# Reading a nanobody interface on TssL, one edit at a time

## Where the binder starts

What is the target? It is TssL, long form, a type VI secretion system protein from an unclassified Pseudoalteromonas; the sequence below may be only one domain of it. TssL belongs to the membrane-anchored part of a machine that bacteria use to deliver toxins into neighbouring cells.

Target sequence: MVVKKSNDRIRISIKSESLFNQGNSQLLPSFQPILEKLALSLEGTKGRILITGHTDDTPISTDRYPSNWHLSLARATQVANSMAKSTNLSGRLWPEGKGAAEPIASNSDSASRSLNRRIEIDLLF

What is the binder? It is a nanobody, a single antibody domain that usually grips its target through three loops, CDR1, CDR2 and CDR3. Residues are counted straight along each chain, not by an antibody numbering scheme.

Starting design: QVQLVESGGGLVQAGGSLRLSCAASGSTSGIILMGWYRQAPGKQRELVAAITGYGSIKYADSVKGRFTLSRDNAKNTVYLQMNSLKPEDTAVYYCNVLIGEGYWGQGTQVTVSS

The two are predicted to dock like this:
Amino acid sequence: MVVKKSNDRIRISIKSESLFNQGNSQLLPSFQPILEKLALSLEGTKGRILITGHTDDTPISTDRYPSNWHLSLARATQVANSMAKSTNLSGRLWPEGKGAAEPIASNSDSASRSLNRRIEIDLLF
Amino acid sequence: QVQLVESGGGLVQAGGSLRLSCAASGSTSGIILMGWYRQAPGKQRELVAAITGYGSIKYADSVKGRFTLSRDNAKNTVYLQMNSLKPEDTAVYYCNVLIGEGYWGQGTQVTVSS
Repeated sequence: MVVKKSNDRIRISIKSESLFNQGNSQLLPSFQPILEKLALSLEGTKGRILITGHTDDTPISTDRYPSNWHLSLARATQVANSMAKSTNLSGRLWPEGKGAAEPIASNSDSASRSLNRRIEIDLLF
Repeated sequence: QVQLVESGGGLVQAGGSLRLSCAASGSTSGIILMGWYRQAPGKQRELVAAITGYGSIKYADSVKGRFTLSRDNAKNTVYLQMNSLKPEDTAVYYCNVLIGEGYWGQGTQVTVSS
């Protein structure tokens, strides 16, 4: 989990492998308490909370997830649902999917591709 | 445990319009997205339009400006208004609903004749 502050937001970046099994959008039980603590800390803040899913460039096309966009959206939505369960955040949470459209590292090797498989949680000022 | 009821397909002349509907019933809480895909003979299934549970809408480039997706939240129903239809729009149109599982309708034929 990496936290960065900029002029217009606080960004929390979480590798997808910490949150989900490969090709799945179900949250791993081991990370749910961490998401709960994060969500509780955000209750004391104001503003929109954008939750963005990202994949690497490996194409997916299954009945459940017809594209990388679908998987990334489903993942962001499950994070949002988890954060809303025990908090007052539901009206502030905005899940979205970007598929492979916004890489932060090369897709040329396994380590770099792993950096692209992520969830970004943005508290917007 | 979600049932999808599709309607509105048929035969239409080029330049005409059709409206598809897809109603989702059963265990429908937590819908991630609802929308339409199409598959023409010999082609892969492609996205036409989808709306997320939070209201964002995505369209395929080939249908932008001609097709409009809308949703009736009270009925868990999406509508695809298809205007200015072209022979290239001829396909089987499938409703898709993603909750925890993905659900697909049986498909409805749209045929656009010249």

How does it sit? In the model, CDR1 and CDR2 lie over a target helix. The binder's I32 packs against target L73, A74 and T77, and its L33 against W69, H70 and L73. From CDR2, A50, T52 and K58 all meet target W69, T52 also touches L73, and Y54 reaches P95 on a strand. CDR3 faces a target loop: L98 packs on Y65, and the backbone of G100 hydrogen-bonds to R64. Two framework residues help, with Y37 packing on P66 and H70 and hydrogen-bonding to H70, while W104 packs on P66 and hydrogen-bonds to the backbone of D63.

How far can all this be trusted? Structures and outcomes alike are computed, not measured: every verdict on binding is a prediction that rests on scoring a modelled interface. Each mutant is compared with the parent sequence, meaning the best design so far.

## CDR1 on the helix, CDR3 on the R64 loop

Would ordering L33N + G100Q, one edit in CDR1 and one in CDR3, give a better binder than the starting design?

Prediction: No, a worse binder. In the parent sequence, L33 packs on target W69, H70 and L73, and the backbone of G100 hydrogen-bonds to R64. The mutant gets no reliable modelled placement, so its new contacts cannot be read. Polar N33 probably suits the greasy side of this patch less well than leucine, but the two edits cannot be separated. The starting design remains the parent sequence.

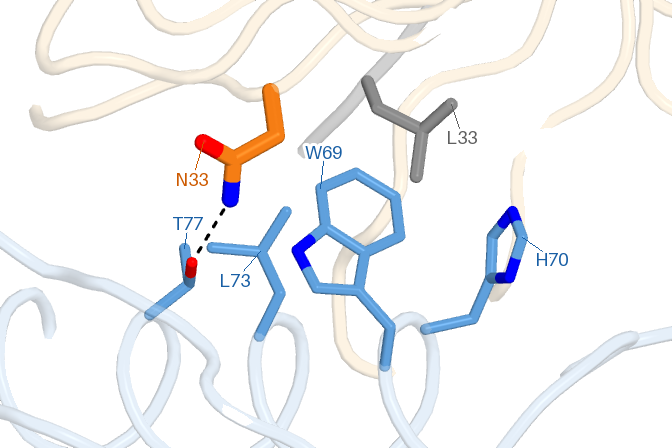
L33N, with the old side chain in gray, the new one in orange and target residues W69, H70, L73 and T77 in blue. In every panel, a dashed line is a polar contact in that particular model; some don't hold up in repeat predictions, and the text doesn't count them.

Is it correct to say that the E101K mutant, a single edit in CDR3, outperforms the parent sequence?

Prediction: Incorrect; it is expected to underperform. E101 only grazes target R64, and K101 has no dependable position in the model. Charge offers a likely reason: the edit swaps a negative side chain for a positive one beside a positive arginine. The parent sequence is unchanged.

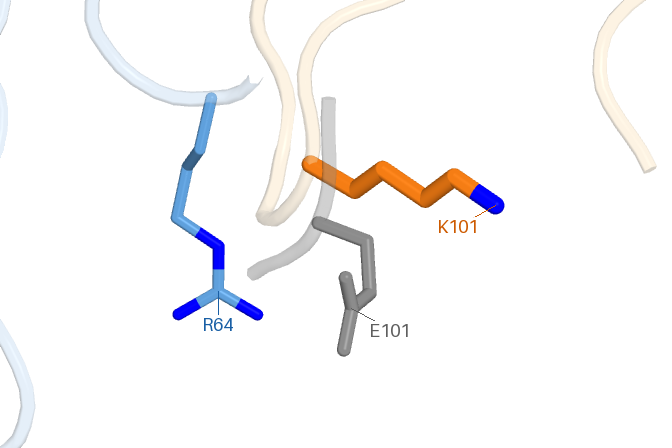
E101K beside target residue R64.

Does L33N + G102Q, again pairing CDR1 with CDR3, make the binder stick better to the target?

Prediction: No, it makes modelled binding worse. L33 has the helix contacts already described, while G102 has just a light touch on R64. Neither new side chain can be placed with confidence. The loss of a greasy side chain at position 33 may again matter, though G102Q could share the blame. The parent sequence stays as it was.

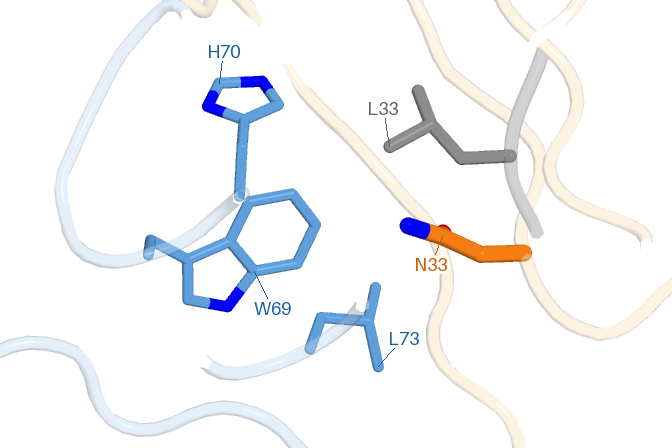
L33N beside target residues W69, H70 and L73.

Would the binder bind better or worse after I32L + G102S, at the tip of CDR1 and in CDR3?

Prediction: Better. L32 now packs on target T77 and Q78, where I32 had packed on L73, A74 and T77. S102 hydrogen-bonds to the backbone of D63 and packs on R64, which G102 merely brushed. Elsewhere, L47 gains packing on W69, and Y54 gains packing on A80 and a hydrogen bond to the backbone of N81. Serine plausibly helps because it brings a hydroxyl where glycine has no side chain, but I32L arrived with it and the credit stays shared. This mutant becomes the parent sequence, carrying L32 and S102.

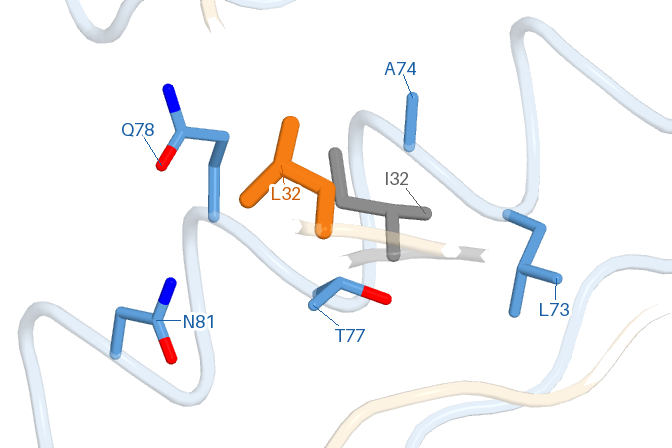
I32L beside target residues L73, A74, T77, Q78 and N81.

## Position 54 in CDR2, position 98 in CDR3

Would ordering Y54D + L98F give a better binder than the new parent sequence?

Prediction: No, a far worse binder. Y54 is busy here: it packs on target T77, A80, N81, L93 and P95, and hydrogen-bonds to N81 as well as to the backbones of A80 and N81. L98 makes only light contact with R64, Y65, H70 and A74. The mutant's pose is too uncertain to show what replaces these. Short D54 probably cannot recover the broad packing of a tyrosine, although L98F may contribute to the fall. The parent sequence is kept.

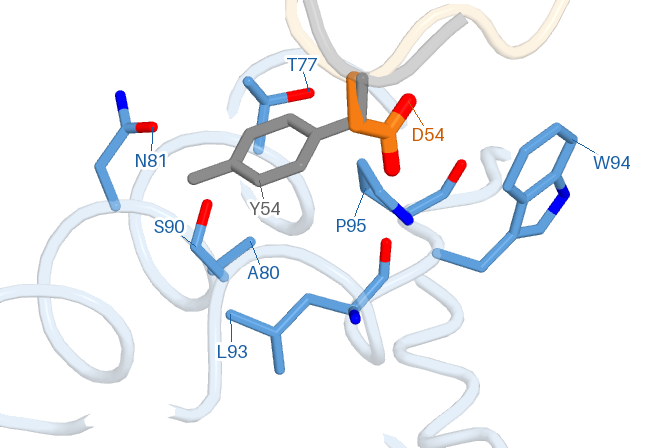
Y54D, laid onto the earlier design's pose, beside target residues T77, A80, N81, S90, L93, W94 and P95.

Is it correct to say that L98D, made alone, outperforms the parent sequence in binding the target?

Prediction: Correct; it is expected to outperform it. L98 touched its neighbours only lightly, whereas D98 forms a salt bridge with target R64 and both hydrogen-bonds to and packs on H70. The rest of the interface shifts too. L32 gains L73 and A74 but loses Q78, L33 gains W69, Y37 loses its hydrogen bond to H70, and Y54 loses T77. The likely reason for the improvement is charge, a negative side chain meeting a positive one. With D98 added, this mutant becomes the parent sequence.

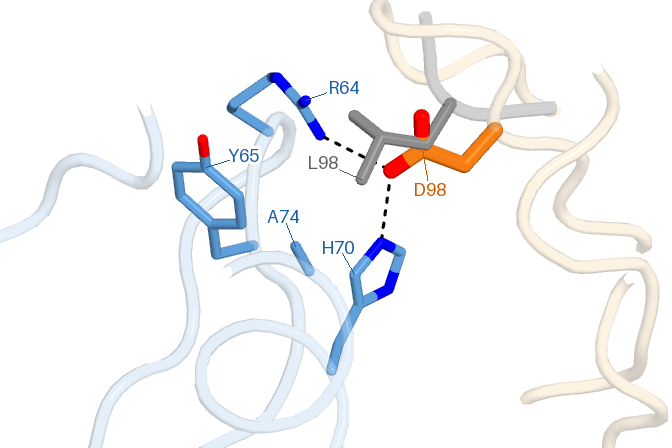
L98D beside target residues R64, Y65, H70 and A74.

## CDR1 and CDR2 around W69 and P95

Does L33F + Y54L make the binder stick better to the target?

Prediction: No, it makes modelled binding far worse. In the current parent sequence L33 packs on target W69 and H70, and Y54 packs on P95. No trustworthy arrangement emerges for the mutant. Phenylalanine is greasy like leucine but bulkier, so it may not fit the same space; the Y54L edit clouds that reading. The parent sequence does not change.

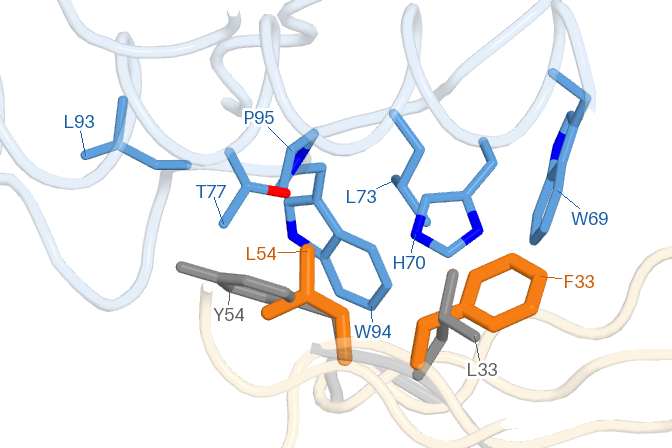
Y54L and L33F, laid onto the earlier design's pose, beside target residues W69, H70, L73, T77, L93, W94 and P95.

Would the binder bind better or worse after K58E, a lone edit in CDR2?

Prediction: Worse, apparently. This mutant does have a readable interface. K58 packed on target W69; E58 packs on L73 instead, hydrogen-bonds to the backbone of G97 and sits close to E96, which carries the same negative charge. There are gains, with Y37 hydrogen-bonding to H70, T52 packing on P95 and Y54 on T77. There are also losses, as L32 leaves L73 and A74 and L33 leaves W69. Repulsion between E58 and E96 is a reasonable suspect. The parent sequence keeps K58.

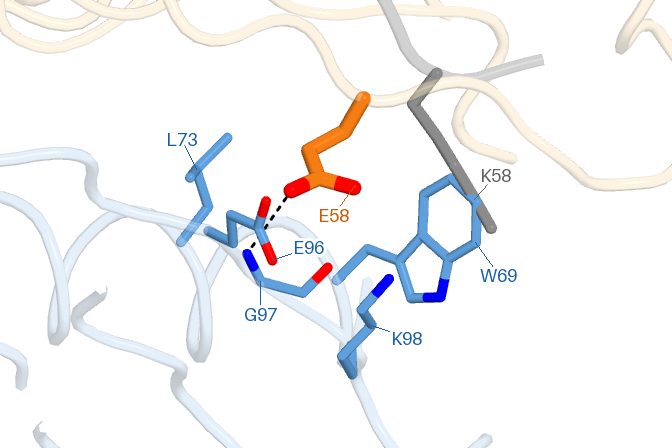
K58E beside target residues W69, L73, E96, G97 and K98.

Would ordering L33R + Y54G give a better binder than the parent sequence?

Prediction: No, a far worse binder. The contacts at stake are L33 on target W69 and H70, and Y54 on P95. The model cannot settle where the mutant sits. R33 would put a charge where a greasy side chain had packed, a plausible cost, but Y54G also strips away a whole side chain and the two effects are entangled. The parent sequence holds.

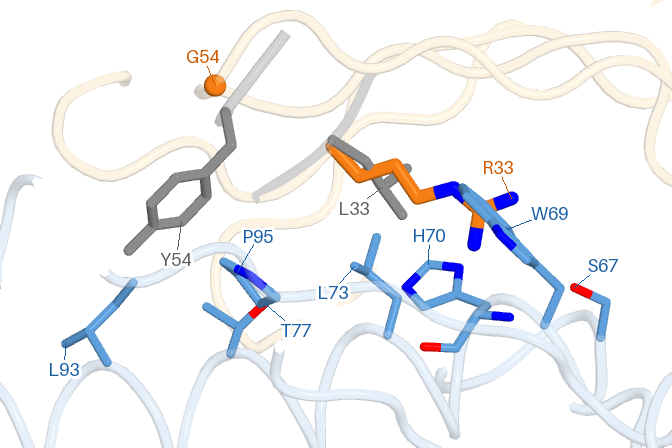
L33R and Y54G, laid onto the earlier design's pose, beside target residues S67, W69, H70, L73, T77, L93 and P95.

## The start of CDR3, the floor of CDR2, the middle of the helix

Is it correct to say that the N96K mutant, changed only at the start of CDR3, outperforms the parent sequence?

Prediction: Incorrect; it is expected to underperform by a wide margin. N96 has only faint contact with target P66 and H70, and K96 cannot be located with any confidence. Contacts this slight do not explain so large a drop, so the cause stays open. N96 remains in the parent sequence.

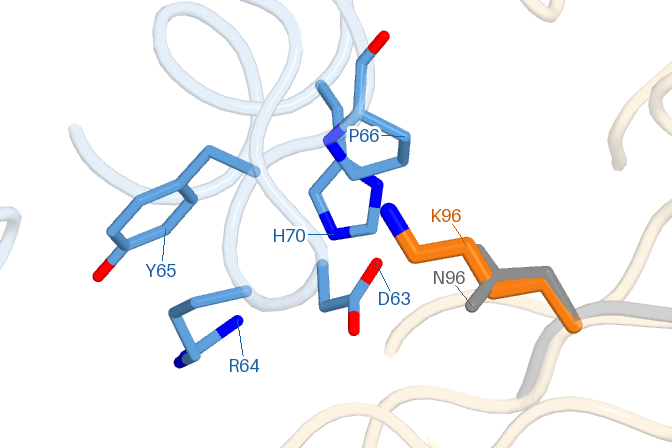
N96K, laid onto the earlier design's pose, beside target residues D63, R64, Y65, P66 and H70.

Does T52V, a single edit in CDR2, make the binder stick better to the target?

Prediction: No, it makes modelled binding far worse. T52 packs on target W69 and L73, and V52 has no reliable pose to compare. The two side chains are similar in size, and T52 shows no hydrogen bond to the target that valine would forfeit. The listed contacts therefore leave the result unexplained. The parent sequence retains T52.

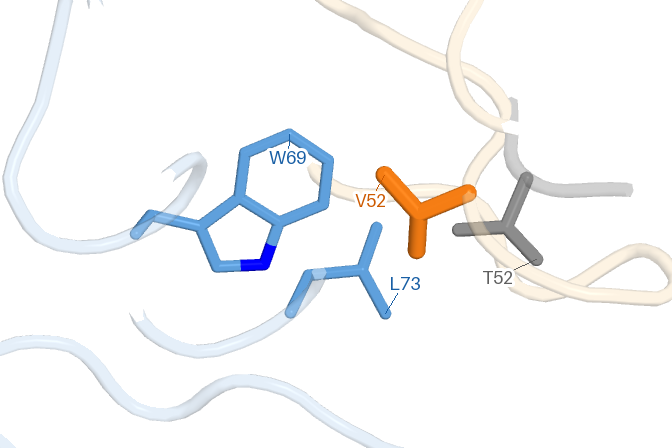
T52V, laid onto the earlier design's pose, beside target residues W69 and L73.

Would the binder bind better or worse after L32I + D98I, in CDR1 and CDR3?

Prediction: Far worse. L32 packs on target L73, A74 and T77; D98 holds R64 by a salt bridge and contacts H70 by hydrogen bond and packing. The mutant's interface cannot be modelled with confidence. Isoleucine has no charge, so I98 cannot make the salt bridge, which probably hurts, although L32I changed at the same time. The parent sequence stands.

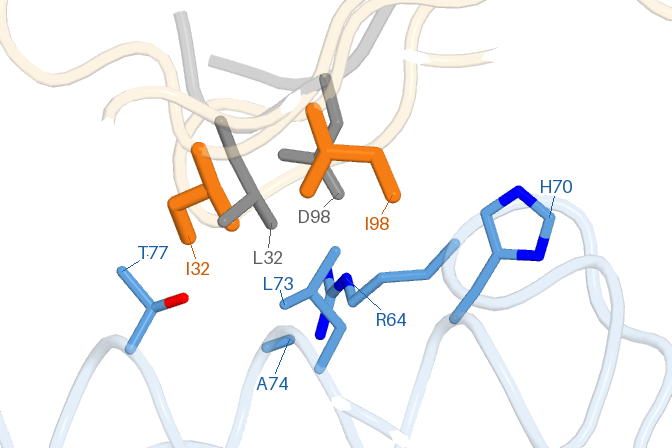
L32I and D98I beside target residues R64, H70, L73, A74 and T77.

## CDR2 at the strand, CDR1 and CDR3 beside it

Would ordering L32I + Y54R give a better binder than the parent sequence?

Prediction: Yes, a better binder. I32 packs on target L73 and T77, giving up the A74 contact that L32 had. R54 trades the packing of Y54 on P95 for packing on W94 and hydrogen bonds to the backbones of S90, G91 and L93. Arginine's long side chain can form several hydrogen bonds, which likely suits this stretch of exposed backbone. The edits came as a pair, so their shares are unknown. The mutant becomes the parent sequence, now with I32 and R54 alongside D98 and S102.

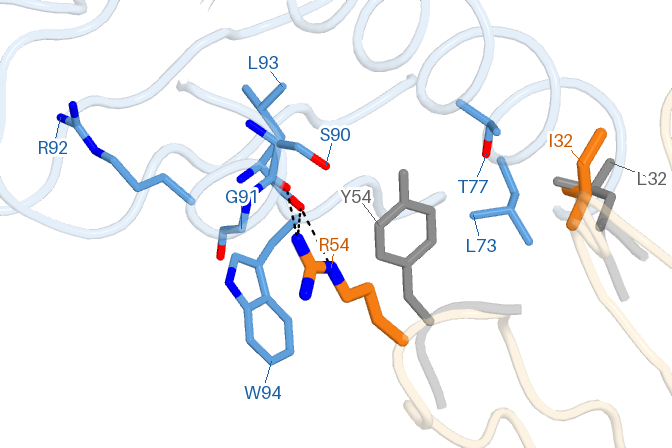
Y54R and L32I beside target residues L73, T77, S90, G91, R92, L93 and W94.

Is it correct to say that D98N, made alone, outperforms the parent sequence?

Prediction: Incorrect; it is expected to underperform badly. D98 has its salt bridge to target R64 and its hydrogen bond and packing on H70, while N98 finds no dependable placement. Asparagine is close to aspartate in size but uncharged, which points to the negative charge as the feature that matters. D98 stays in the parent sequence.

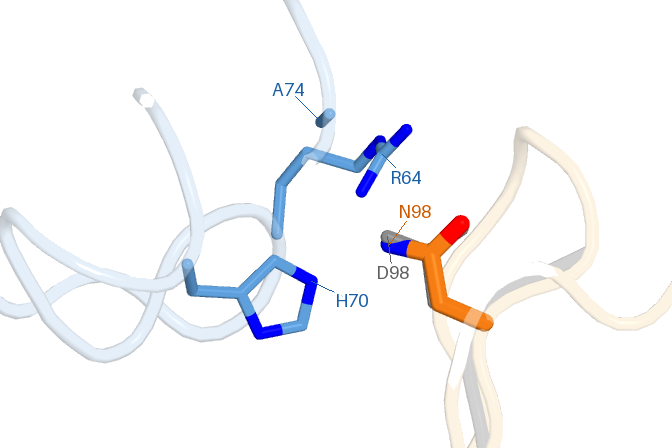
D98N, laid onto the earlier design's pose, beside target residues R64, H70 and A74.

Does I32H + S102D make the binder stick better to the target?

Prediction: No, it makes modelled binding far worse. I32 packs on target L73 and T77, and S102 hydrogen-bonds to the backbone of D63 and packs on R64. Where the new side chains would go remains unclear. Histidine is more polar than isoleucine and probably a poorer partner for L73, but S102D may be just as responsible. The parent sequence is retained.

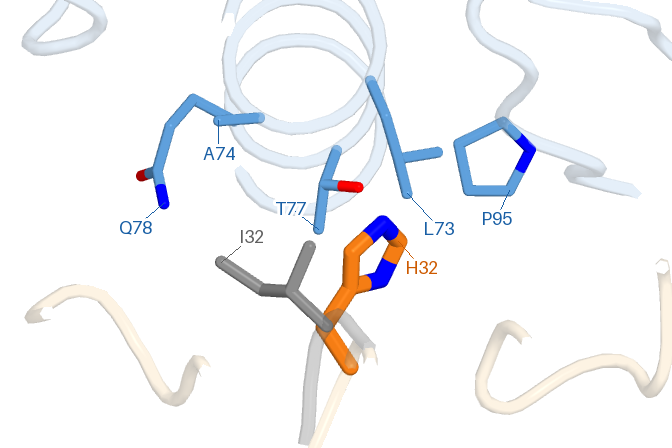
I32H, laid onto the earlier design's pose, beside target residues L73, A74, T77, Q78 and P95.

Would the binder bind better or worse after I32L + E101Y?

Prediction: Far worse. I32 packs on target L73 and T77, and E101 grazes R64; the mutant offers no confident contacts in exchange. Leucine at position 32 was part of earlier parent sequences, so E101Y draws suspicion without being proven at fault. It removes a negative charge near positive R64, though so light a contact hardly accounts for the size of the fall. The parent sequence is unaltered.

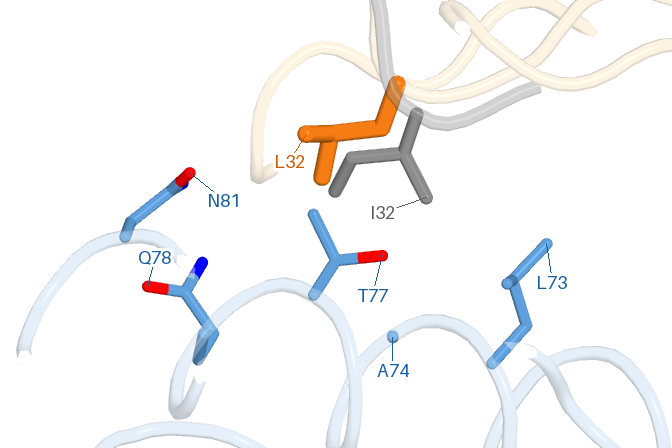
I32L beside target residues L73, A74, T77, Q78 and N81.

## Positions 52 and 54 together

Would ordering T52Y + R54F give a better binder than the parent sequence?

Prediction: No, a far worse binder. T52 packs on target W69 and L73, while R54 packs on W94 and hydrogen-bonds to the backbones of S90, G91 and L93. The mutant has no settled pose. The side chain of phenylalanine cannot form those hydrogen bonds, a probable loss, yet T52Y disturbs a neighbouring contact at the same time. The parent sequence keeps both residues.

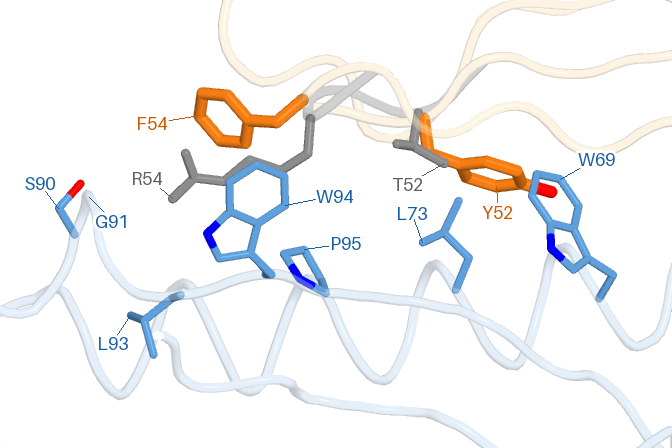
R54F and T52Y, laid onto the earlier design's pose, beside target residues W69, L73, S90, G91, L93, W94 and P95.

Is it correct to say that T52R + R54Y outperforms the parent sequence?

Prediction: Incorrect; it is expected to underperform by a large margin. The same contacts are at risk, and the replacements again cannot be placed. Tyrosine is shorter than arginine and may not reproduce all three backbone hydrogen bonds, but the accompanying T52R prevents a clean verdict. The parent sequence is not replaced.

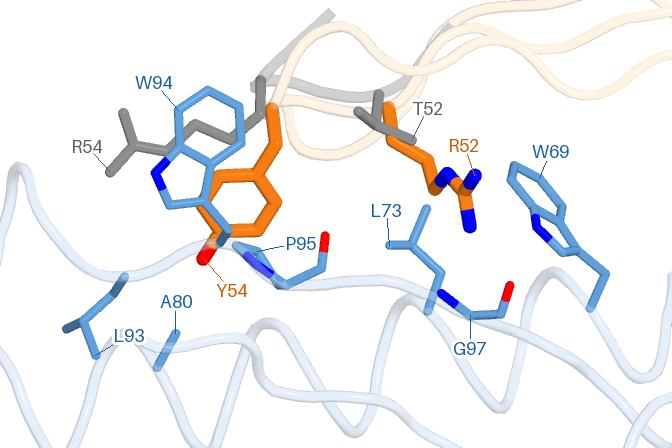
R54Y and T52R, laid onto the earlier design's pose, beside target residues W69, L73, A80, L93, W94, P95 and G97.

## The whole complex

Which design is best overall? It is the one that joined L32I + Y54R to the earlier D98 and S102. Since position 32 has returned to isoleucine, it differs from the starting design by three edits: Y54R + L98D + G102S. It is predicted to bind far better than the start, with a confidently modelled interface. Framework residue R45 now also forms a salt bridge with target D63 and hydrogen-bonds to the backbone of T62.

Final design: QVQLVESGGGLVQAGGSLRLSCAASGSTSGIILMGWYRQAPGKQRELVAAITGRGSIKYADSVKGRFTLSRDNAKNTVYLQMNSLKPEDTAVYYCNVDIGESYWGQGTQVTVSS

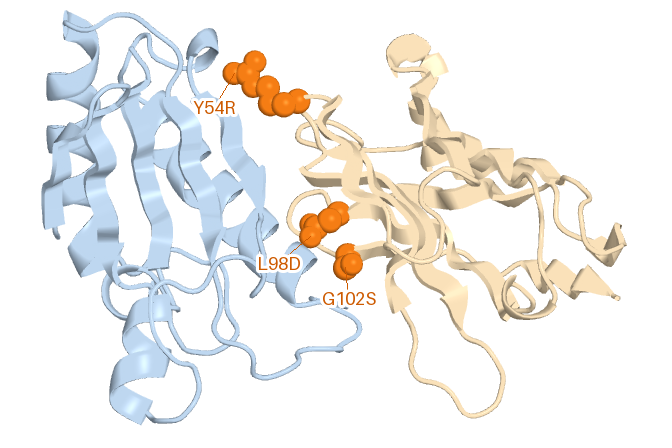
The whole final complex, with the target in pale blue, the binder in pale orange and the side chains that differ from the start as orange spheres.

## What this target wants from a binder

Which positions carry the interface? The clearest is 98, where the predictions favor a negative side chain facing target R64 and H70. L98D helped on its own and D98N hurt badly on its own; isoleucine and phenylalanine also fared badly there, though in company. Near R64, they also favor keeping E101, since lysine lost alone and tyrosine lost alongside another edit. S102 looks useful for its hydrogen bond to the backbone of D63, but it arrived with I32L, and the glutamine and aspartate mutants were paired as well.

What suits the helix? Greasy side chains at 32 and 33, over W69, H70, L73 and T77. Isoleucine and leucine have both served at 32. Leucine is the safe choice at 33, where asparagine, phenylalanine and arginine all lost, always beside a second edit. T52 is best left alone: valine by itself was costly, for reasons the contacts do not reveal.

What suits the strand and the backbone next to it? A long side chain able to form several hydrogen bonds, as R54 does with S90, G91 and L93, although its gain was shared with L32I.

What should be avoided? The predictions speak against placing positive charge beside R64, negative charge beside E96, where K58E lost, and lysine at position 96, where the cause is unknown. G100 is also better kept, on the weaker evidence of one paired edit.